# Editing an antibody Fv against a DinB-like protein

The target was a DinB-like domain-containing protein from a Vulcanimicrobiota bacterium.

Target sequence: MSAARARARRYGLRVVFADLGDWAACELLAEYDARNREIRVNRRVAGSLRGTELRRFVDLAVAHELYHHREAIGEVRRLEKRSEREAAADAFALTVVALQ

Starting Fv, numbered sequentially along each chain: VH: QVQLVQSGAEVKKPGASVKVSCKASGYTYIFSAFSWVRQAPGQGIEWMGWILLFIGKTNYAQKVQGRVTMTTDRSTSTAYMDLRSLRSDDTAVYYCARWLWGTKQDDNDDFGKDVWGQGTTVTVSS VL: DVVMTQSPLSLPVTLGQPASISCRSSQSLVSSLGNNFLNWFQQRPGQSPRRLIYKASNRDSGVPDRFSGSGSGTDFTLKISRVEAEDVGFYYCMQNLQFQWTFGGGTKVEIK

Backbone model:
Amino acid sequence: MSAARARARRYGLRVVFADLGDWAACELLAEYDARNREIRVNRRVAGSLRGTELRRFVDLAVAHELYHHREAIGEVRRLEKRSEREAAADAFALTVVALQ
Amino acid sequence: QVQLVQSGAEVKKPGASVKVSCKASGYTYIFSAFSWVRQAPGQGIEWMGWILLFIGKTNYAQKVQGRVTMTTDRSTSTAYMDLRSLRSDDTAVYYCARWLWGTKQDDNDDFGKDVWGQGTTVTVSS
Amino acid sequence: DVVMTQSPLSLPVTLGQPASISCRSSQSLVSSLGNNFLNWFQQRPGQSPRRLIYKASNRDSGVPDRFSGSGSGTDFTLKISRVEAEDVGFYYCMQNLQFQWTFGGGTKVEIK
């Protein structure tokens, strides 16, 4: 189990694969759903990747969305601009992935 | 906030190669796609391919498949397009553009906007 | 590849009057979730392209509300409700439903 998925599980979040649209159109890669306590990874994107590319995509996507859960529960401060929040989520994801 | 600055104009002979760079200033999100298009003199826009920054996956237009390689350097926030075996009909202005996966943002934040480089003129002549 | 056909190729317009550009695709641009993956780009003289419309009808931030997109499936329209001098240039439709992105041939908008 990757470090990203293990952390999500510790927070009580499920990681599921769902159809979030066609990724060739650069649509949703993943999303965080606070109500259902889950992180949804786009099945279409995952299904078109293999090996290291697939593992890298899933781990980064899960860690990125986990950061948004941490924002939602108050574990980290929610920054004012969306661009700043997304950069912080990226920084967290890179840290989590680098640790494994 | 984010700007894409491309390398300078190139003049090449048929059979040579050209490598165009595209440097992003500011933060480049890990789920960014860099797309390359070209525009021959007096012609429309032709898509050449895209590369996904952090996962490294590429997709090339069929017309240039086998002659093009797209790469990124995450440490310098730079995308590259290497076009080999140049022909006179490769003469064009080459543009890079950065796309974010997801939807556009509100008006007081540039998150979600496409960002374009200034273009690089490549002339292929004997 | 999905063929994108624009009409007209040249569109002379009078300032303050409406303009309309048509784009037709050789295949449906509707995704499995019902979205139409059709974009409209503007390229002003001497400038890089910029996106105006995504998913057929959604304006990007900063795009004036005189620009609107409509259509579904294979037939799409870009409208400018009141043409201004700054609207001169080329307009391109583009589909990004398929991995092989394709652009229309372009429509030149000019003031007569």

All structures and binding outcomes here are computer predictions, not measurements.

## Step 1

VH Tyr29Met (CDR-H1) and VH Phe111Leu (CDR-H3) replaced two aromatics. The tyrosine had hydrogen-bonded to the backbone of target Ser83 and lain against Ser83, Glu86 and Ala87, while the phenylalanine covered target Arg82, Ser83 and Glu86.

The edits made the binder less sticky in the prediction and were dropped. VH Met29 only grazed target Asp90, and VH Leu111 lost target Arg82. Broad rings probably cover this helix better than aliphatic chains.

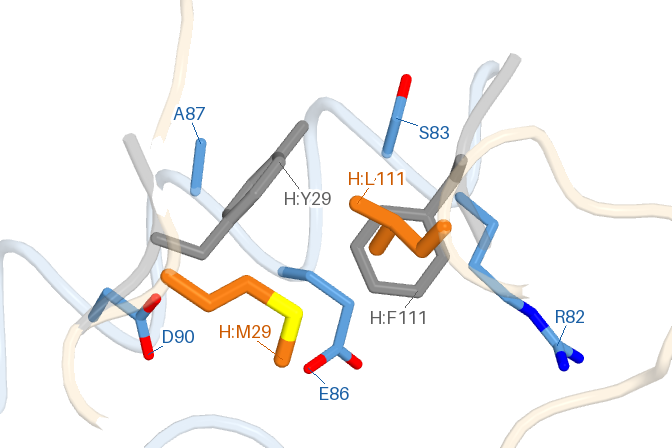
VH Tyr29Met and Phe111Leu near target Arg82, Ser83, Glu86, Ala87 and Asp90, with old side chains gray, new ones orange and target residues blue. Only one of the repeated predictions is pictured each time, with dashes for its possible hydrogen bonds; the text follows the consensus of the predictions, so the two can differ.

## Step 2

VH Trp101Leu and VH Gly102Gln changed neighbors in CDR-H3. The tryptophan had rested on target Cys26 and Leu29, and the glycine shared a backbone hydrogen bond with Cys26.

Predicted binding improved, and this became the parent sequence. Both new side chains met target Leu29, and VH Gln102 hydrogen-bonded to target Glu65. VH Lys57 also gained a salt bridge to target Glu53. Trading one bulky ring for two medium side chains may have fitted this loop better.

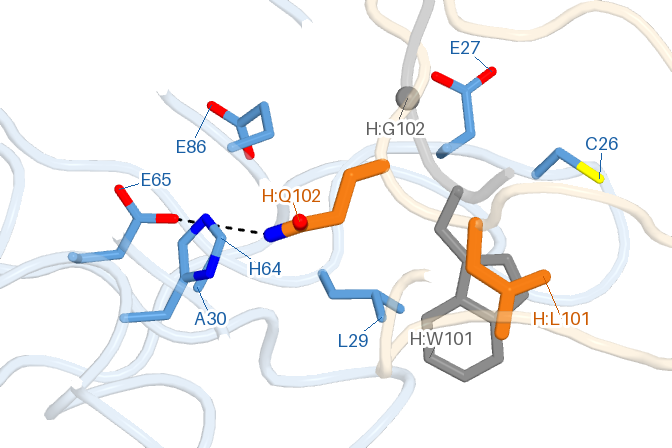
VH Trp101Leu and Gly102Gln near target Cys26, Leu29 and Glu65.

## Step 3

VH Ile30Leu came with VH Gln105Tyr. The isoleucine, in CDR-H1, had touched target Leu60, Asp90 and Leu94, its backbone hydrogen-bonding to Asp90. The glutamine, in CDR-H3, had no lasting contact.

The variant ranked alongside the parent sequence in predicted binding and was not kept. VH Leu30 reproduced the old contacts and VH Tyr105 found no partner, which probably explains the tie.

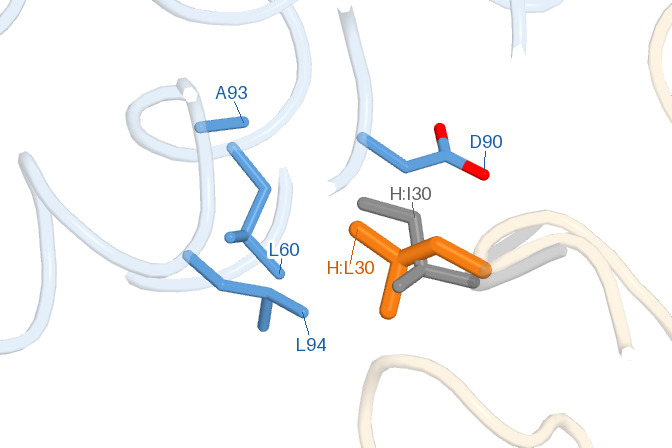
VH Ile30Leu near target Leu60, Asp90 and Leu94.

## Step 4

The edits were VH Ile55Tyr, VH Leu100Phe and VL Asn96Asp. The isoleucine, in CDR-H2, had nestled among target Leu49, Glu53, Arg56 and Phe57. The other two had only brushed the target's Ala24–Cys26 stretch.

The computed effect was strongly unfavorable, and the edits were discarded. VH Tyr55 lost target Leu49 and Glu53, and VH Phe100 made no stable contact. The tyrosine may have been too large, and VL Asp96 put a negative charge near target Asp22.

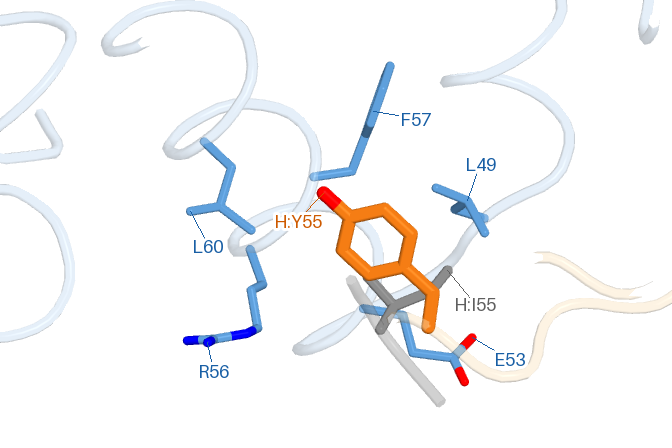
VH Ile55Tyr near target Leu49, Glu53, Arg56 and Phe57.

## Step 5

VH Gln105Arg and VH Gly112Asn changed two CDR-H3 residues that had no persistent hold on the target.

Relative to the parent sequence, the pair was predicted to favor complex formation, and it was carried forward. VH Arg105 lay against target Leu28 and formed a salt bridge with Glu31, while VH Asn112 only skimmed target Arg82. VH Gln102 traded its bond to target Glu65 for a backbone bond with Leu29. The arginine plausibly helped most, offering both a long aliphatic stem and a complementary charge.

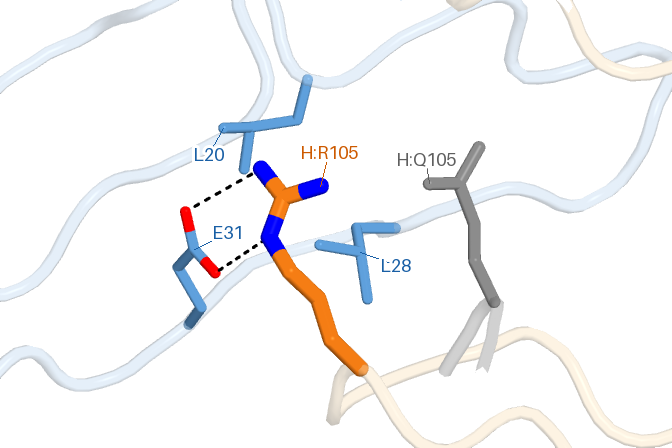
VH Gln105Arg near target Leu28 and Glu31, with the old binder overlaid on the new pose.

## Step 6

VH Ile30Met was paired with VL Leu33His. The isoleucine still sat on target Leu60, Asp90 and Leu94, and the CDR-L1 leucine on target Gly21 and Glu27.

The modelled binder was about as sticky as before, so the parent sequence stayed. VH Met30 added target His64, and VL His33 shifted toward target Asp19, gaining a hydrogen bond there. VL Ser31 lost its bond to target Glu27, so gains and losses may have cancelled.

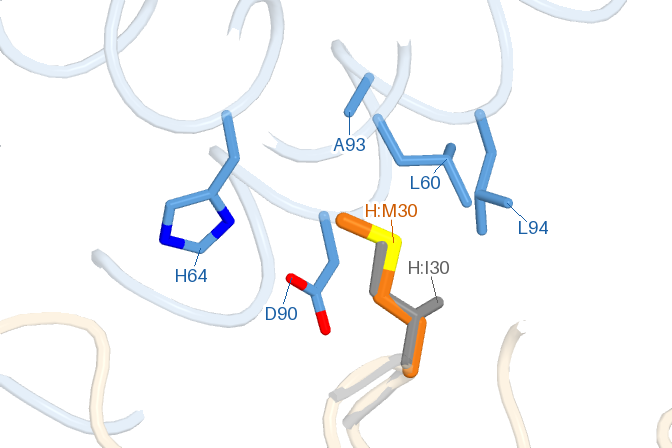
VH Ile30Met near target Leu60, His64, Asp90 and Leu94.

## Step 7

Next came VH Lys104Glu and VL Ser31Ile. The lysine had been near the like charges of target Arg78 and Arg85, and the serine had hydrogen-bonded to target Glu27.

Binding was predicted to suffer, and neither edit stayed. VH Glu104 made a salt bridge with target Arg82 but also approached Glu86. VL Ile31 touched target Asp22, and both it and VL Asn35 lost the bond to target Glu27. Those losses and the new repulsion may have outweighed the salt bridge.

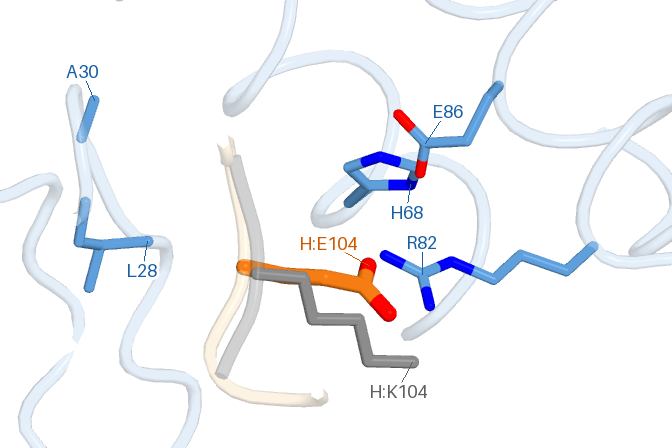
VH Lys104Glu near target Arg82 and Glu86.

## Step 8

This step combined VH Ile30Ser, VL Phe37Trp and VL Leu97Ile. The isoleucine had the same contacts with target Leu60, Asp90 and Leu94. The phenylalanine had covered target Ala25 and Glu27, and the leucine had grazed Asp22, Ala24 and Ala25.

The variant ranked above the parent sequence as a predicted binder and replaced it. VH Ser30 gave up the hydrophobic contacts but bonded to target Asp90 through both backbone and side chain. Framework VH Arg74 gained a salt bridge to that aspartate, and VH Tyr27 bonded to the backbone of target Ala91. The VL contacts changed little. A small polar residue may have let this network form, though no edit was tested alone.

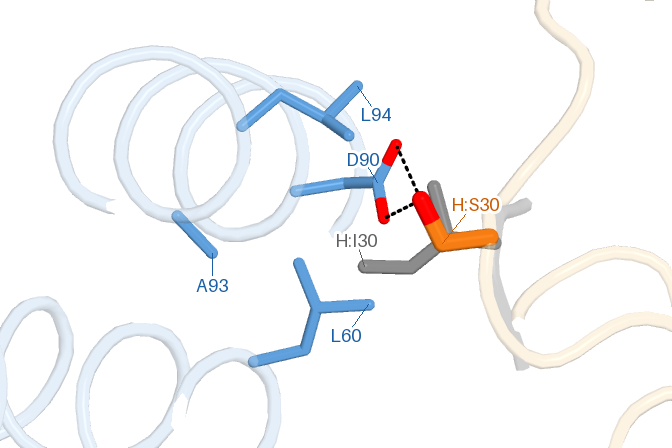
VH Ile30Ser near target Leu60, Asp90 and Leu94.

## Step 9

VH Ile55Thr, VH Phe111Gly and VL Asn96Asp went in together. The isoleucine had touched target Leu49, Glu53 and Arg56, the phenylalanine Arg82, Ser83 and Glu86, and the asparagine, faintly, Ala24 and Ala25.

The predicted effect was very unfavorable, and the set was dropped. VH Thr55 kept only target Glu53, VH Gly111 made no lasting contact, and VL Asp96 stayed marginal. Stripping nonpolar surface from two patches was the likely cost.

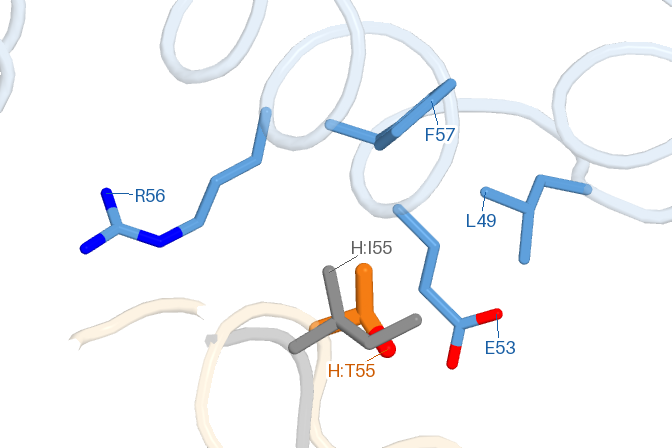
VH Ile55Thr near target Leu49, Glu53 and Arg56.

## Step 10

VH Leu52Thr replaced a CDR-H2 residue resting on target Trp23, and VH Arg105Tyr replaced the partner of target Leu28 and Glu31.

The pair was computed to disfavor complex formation and was set aside. VH Thr52 scarcely reached target Trp23, although VH Phe54 and Lys57 picked up contact with it. VH Tyr105 merely brushed target Arg82. The missing salt bridge probably mattered, since tyrosine here had been comparable to glutamine in step 3.

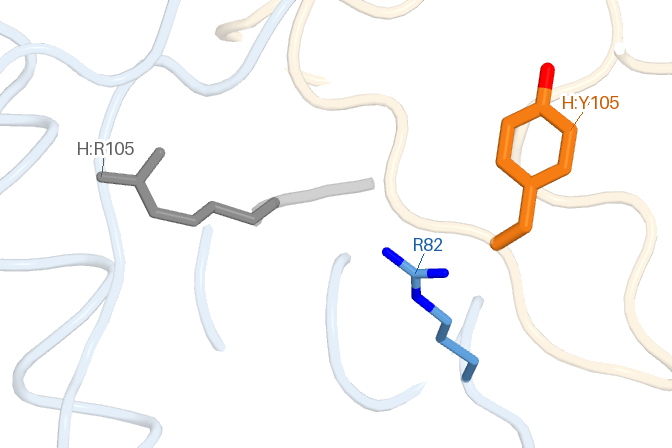
VH Arg105Tyr near target Arg82, with the old binder overlaid on the new pose.

## Step 11

The edits were VH Thr103Tyr, VH Phe111Asp and VL Ser31Asp. The threonine had touched and hydrogen-bonded to target His64, the phenylalanine had covered Arg82, Ser83 and Glu86, and the serine had bonded to Glu27.

The binder came out far less sticky in the model, so none was kept. VH Tyr103 only grazed target Leu28, VH Asp111 retained just target Ser83, and VL Asp31 sat near target Asp22. Lost contacts, charge repulsion and a loosened CDR-H3 could all have contributed.

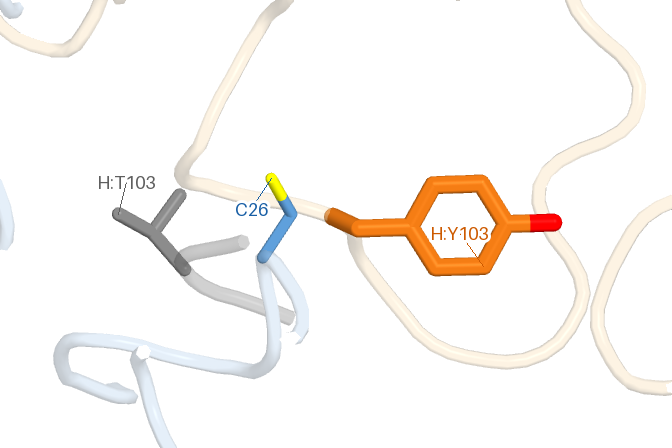
VH Thr103Tyr near target Cys26, with the old binder overlaid on the new pose.

## Step 12

VH Thr103Asp again changed the partner of target His64. VL Phe99Arg, in CDR-L3, replaced a ring lying on target Trp23 and Ala24.

Predicted binding was badly compromised, and the parent sequence stood. VH Asp103 left target His64 and ended up against the like-charged Glu27, while VL Arg99 hardly reached the phenylalanine's former partners. Both charges seemed poorly matched to their surroundings.

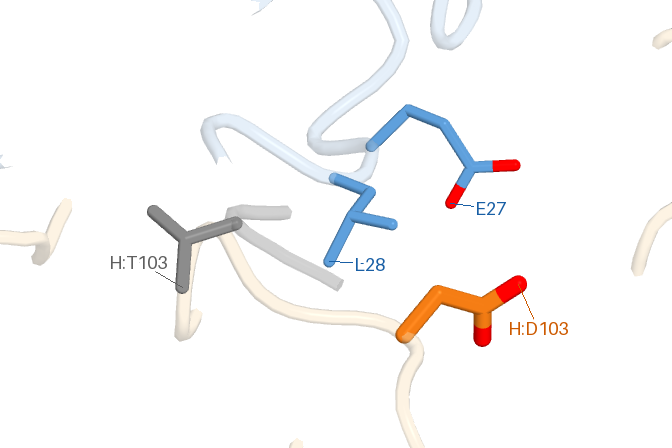
VH Thr103Asp near target Glu27 and Leu28, with the old binder overlaid on the new pose.

## Step 13

VH Tyr29His came with VH Phe54Ile. The tyrosine had bonded to the backbone of target Ser83 and touched Glu86 and Ala87. The CDR-H2 phenylalanine had lain on target Phe57 and Leu60, its backbone bonding to Arg56.

The variant ranked far below the parent sequence in the prediction and was discarded. VH His29 kept the packing but lost the hydrogen bond, probably being too short. VH Ile54 touched target Arg56 and Leu60 but lost both its backbone bond and Phe57.

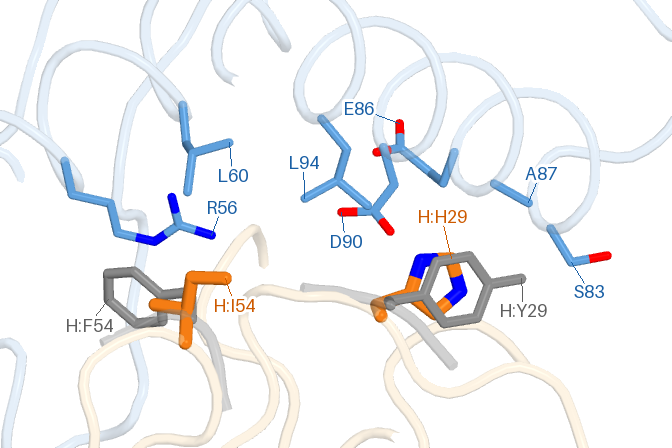
VH Tyr29His and Phe54Ile near target Arg56, Leu60, Ser83, Glu86 and Ala87.

## Step 14

This step made VH Ser30Asn, VH Phe31Leu and VH Asn112Val. The serine had bonded to target Asp90, the phenylalanine had sat among target Leu29, Leu60, Ala61 and His64, and the asparagine had skimmed Arg82.

The modelled effect was strongly unfavorable, and the edits were dropped. VH Asn30 kept both hydrogen bonds, though VH Arg74 lost its salt bridge, and VH Val112 stayed marginal. VH Leu31 reached only target Leu29, suggesting an underfilled pocket.

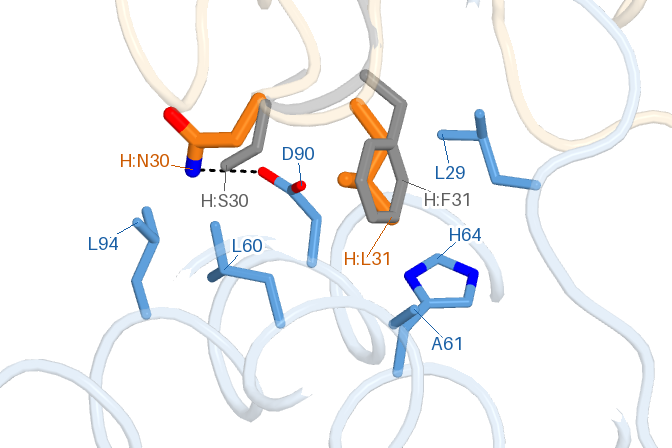
VH Ser30Asn and Phe31Leu near target Leu29, Leu60, Ala61, His64 and Asp90.

## Step 15

VH Ser30Ala, VH Phe54Pro and VH Phe111Gly changed residues that had engaged target Asp90, the Arg56–Leu60 helix face and the Arg82–Glu86 patch, respectively.

The set was predicted to disfavor complex formation heavily and was not kept. VH Ala30 lost the side-chain bond to target Asp90, VH Pro54 held only target Leu60, and VH Gly111 had no stable partner. With three sites disturbed, the loss could not be assigned to one.

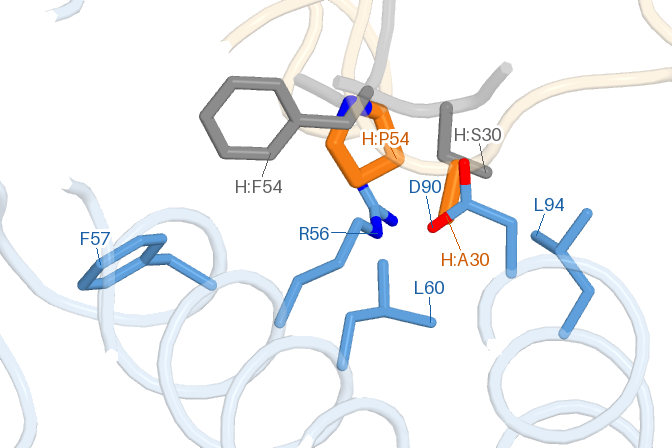
VH Ser30Ala and Phe54Pro near target Arg56, Phe57, Leu60 and Asp90.

## Step 16

VH Phe54Ile returned, now with VL Ser32Asn. The phenylalanine had engaged target Arg56, Phe57 and Leu60, and the serine had bonded to target Asp22 through backbone and side chain.

The computed binder was much less sticky, and the edits were discarded. VL Asn32 traded both bonds for one to target Asp19. VH Ile54 kept the backbone bond this time but again missed target Phe57, hinting that the aromatic contact mattered.

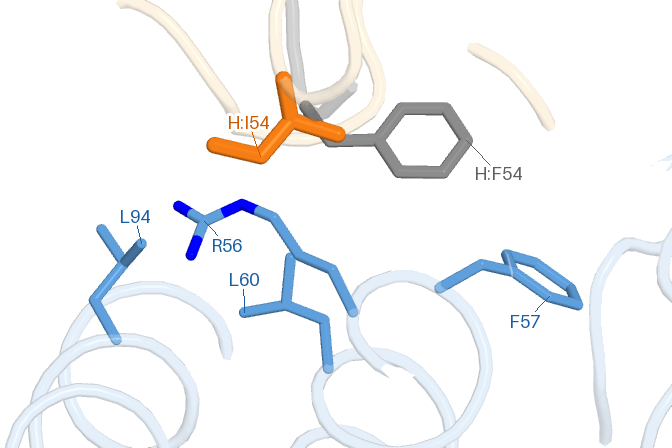
VH Phe54Ile near target Arg56, Phe57 and Leu60.

## Step 17

VH Phe31Leu was paired with VH Thr103Ile. Both old residues had touched target His64, the threonine also hydrogen-bonding to it and the phenylalanine reaching Leu29, Leu60 and Ala61.

Binding was expected to weaken sharply, so the parent sequence remained. VH Leu31 again held only target Leu29, and VH Ile103, lacking a hydroxyl, merely brushed target Leu28. Losing both contacts with target His64 was a plausible cause.

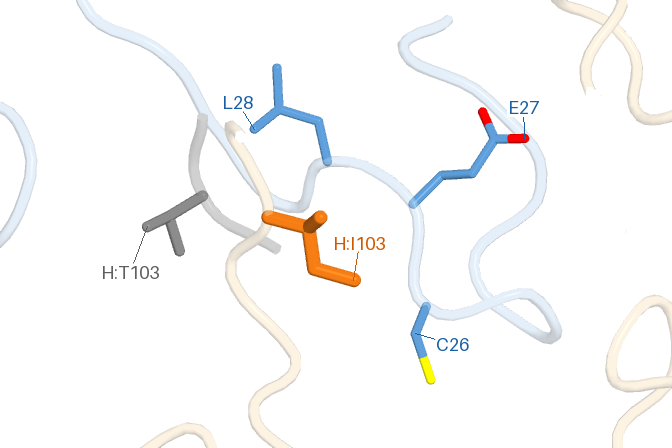
VH Thr103Ile near target Cys26, Glu27 and Leu28, with the old binder overlaid on the new pose.

## Step 18

The edits were VH Tyr29Val, VH Lys57Gly and VL Ser32Ala. The tyrosine had engaged target Ser83, Glu86 and Ala87, the lysine had touched Leu49, and the serine had bonded to Asp22.

The variant ranked far below the parent sequence in predicted binding and was dropped. VH Val29 touched only target Asp90, VH Gly57 barely reached the target, and VL Ala32 lost steady contact. Smaller side chains without polar groups apparently could not maintain these interactions.

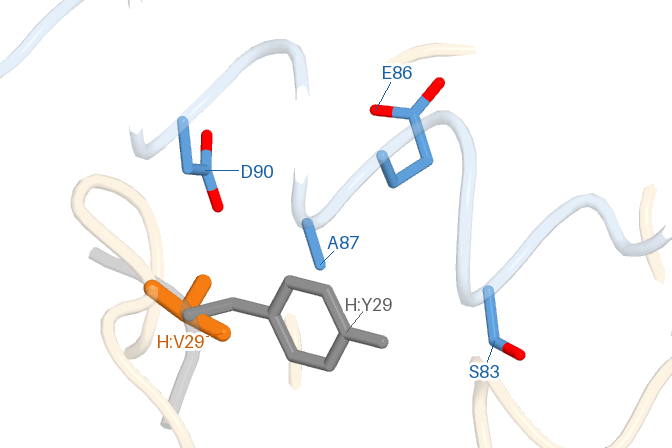
VH Tyr29Val near target Ser83, Glu86, Ala87 and Asp90.

## What the target wants from a binder

The best design came from step 8 and was predicted to bind far better than the start, with a confidently modelled interface. It carried VH Ile30Ser, Trp101Leu, Gly102Gln, Gln105Arg and Gly112Asn, plus VL Phe37Trp and Leu97Ile.

Final sequence: VH: QVQLVQSGAEVKKPGASVKVSCKASGYTYSFSAFSWVRQAPGQGIEWMGWILLFIGKTNYAQKVQGRVTMTTDRSTSTAYMDLRSLRSDDTAVYYCARWLLQTKRDDNDDFNKDVWGQGTTVTVSS VL: DVVMTQSPLSLPVTLGQPASISCRSSQSLVSSLGNNWLNWFQQRPGQSPRRLIYKASNRDSGVPDRFSGSGSGTDFTLKISRVEAEDVGFYYCMQNIQFQWTFGGGTKVEIK

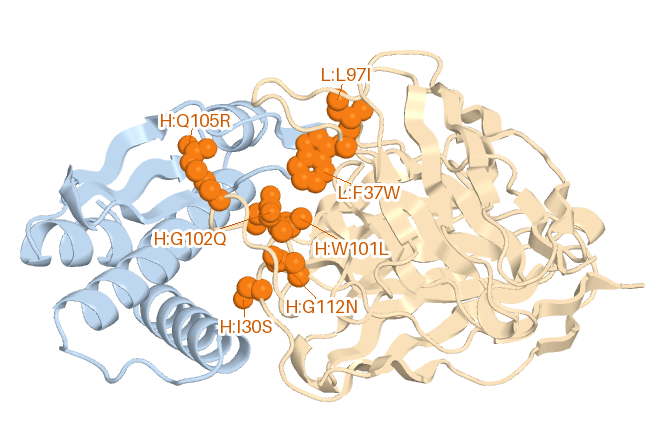
The final complex, with the target pale blue, the binder pale orange and side chains that differ from the start as orange spheres.

Every step changed several residues, so preferences at single positions are inferences. The predictions favored aromatic rings on the target's helices: VH Phe31 at Leu60, Ala61 and His64, VH Phe54 at Phe57 and Leu60, VH Tyr29 and Phe111 along Arg82–Ala87, and VL Phe99 at Trp23. Medium aliphatic side chains suited VH positions 52, 55 and 101, against target Trp23, Leu49 and Leu29, respectively.

They also favored hydrogen-bond donors or positive charges at the target's acids: VH Tyr27, Ser30 and Arg74 at Asp90, VH Arg105 at Glu31, VL Ser32 at Asp22, and VL Ser31 and Asn35 at Glu27. Target His64 paired with the small, polar VH Thr103, and target Arg82 with VH Asp107 and Asp109.

The predictions argued against shrinking those aromatics, replacing VH Thr103 or Ile55, removing the hydroxyls of VL Ser31 and Ser32, and placing acids near target Asp22 or Glu27.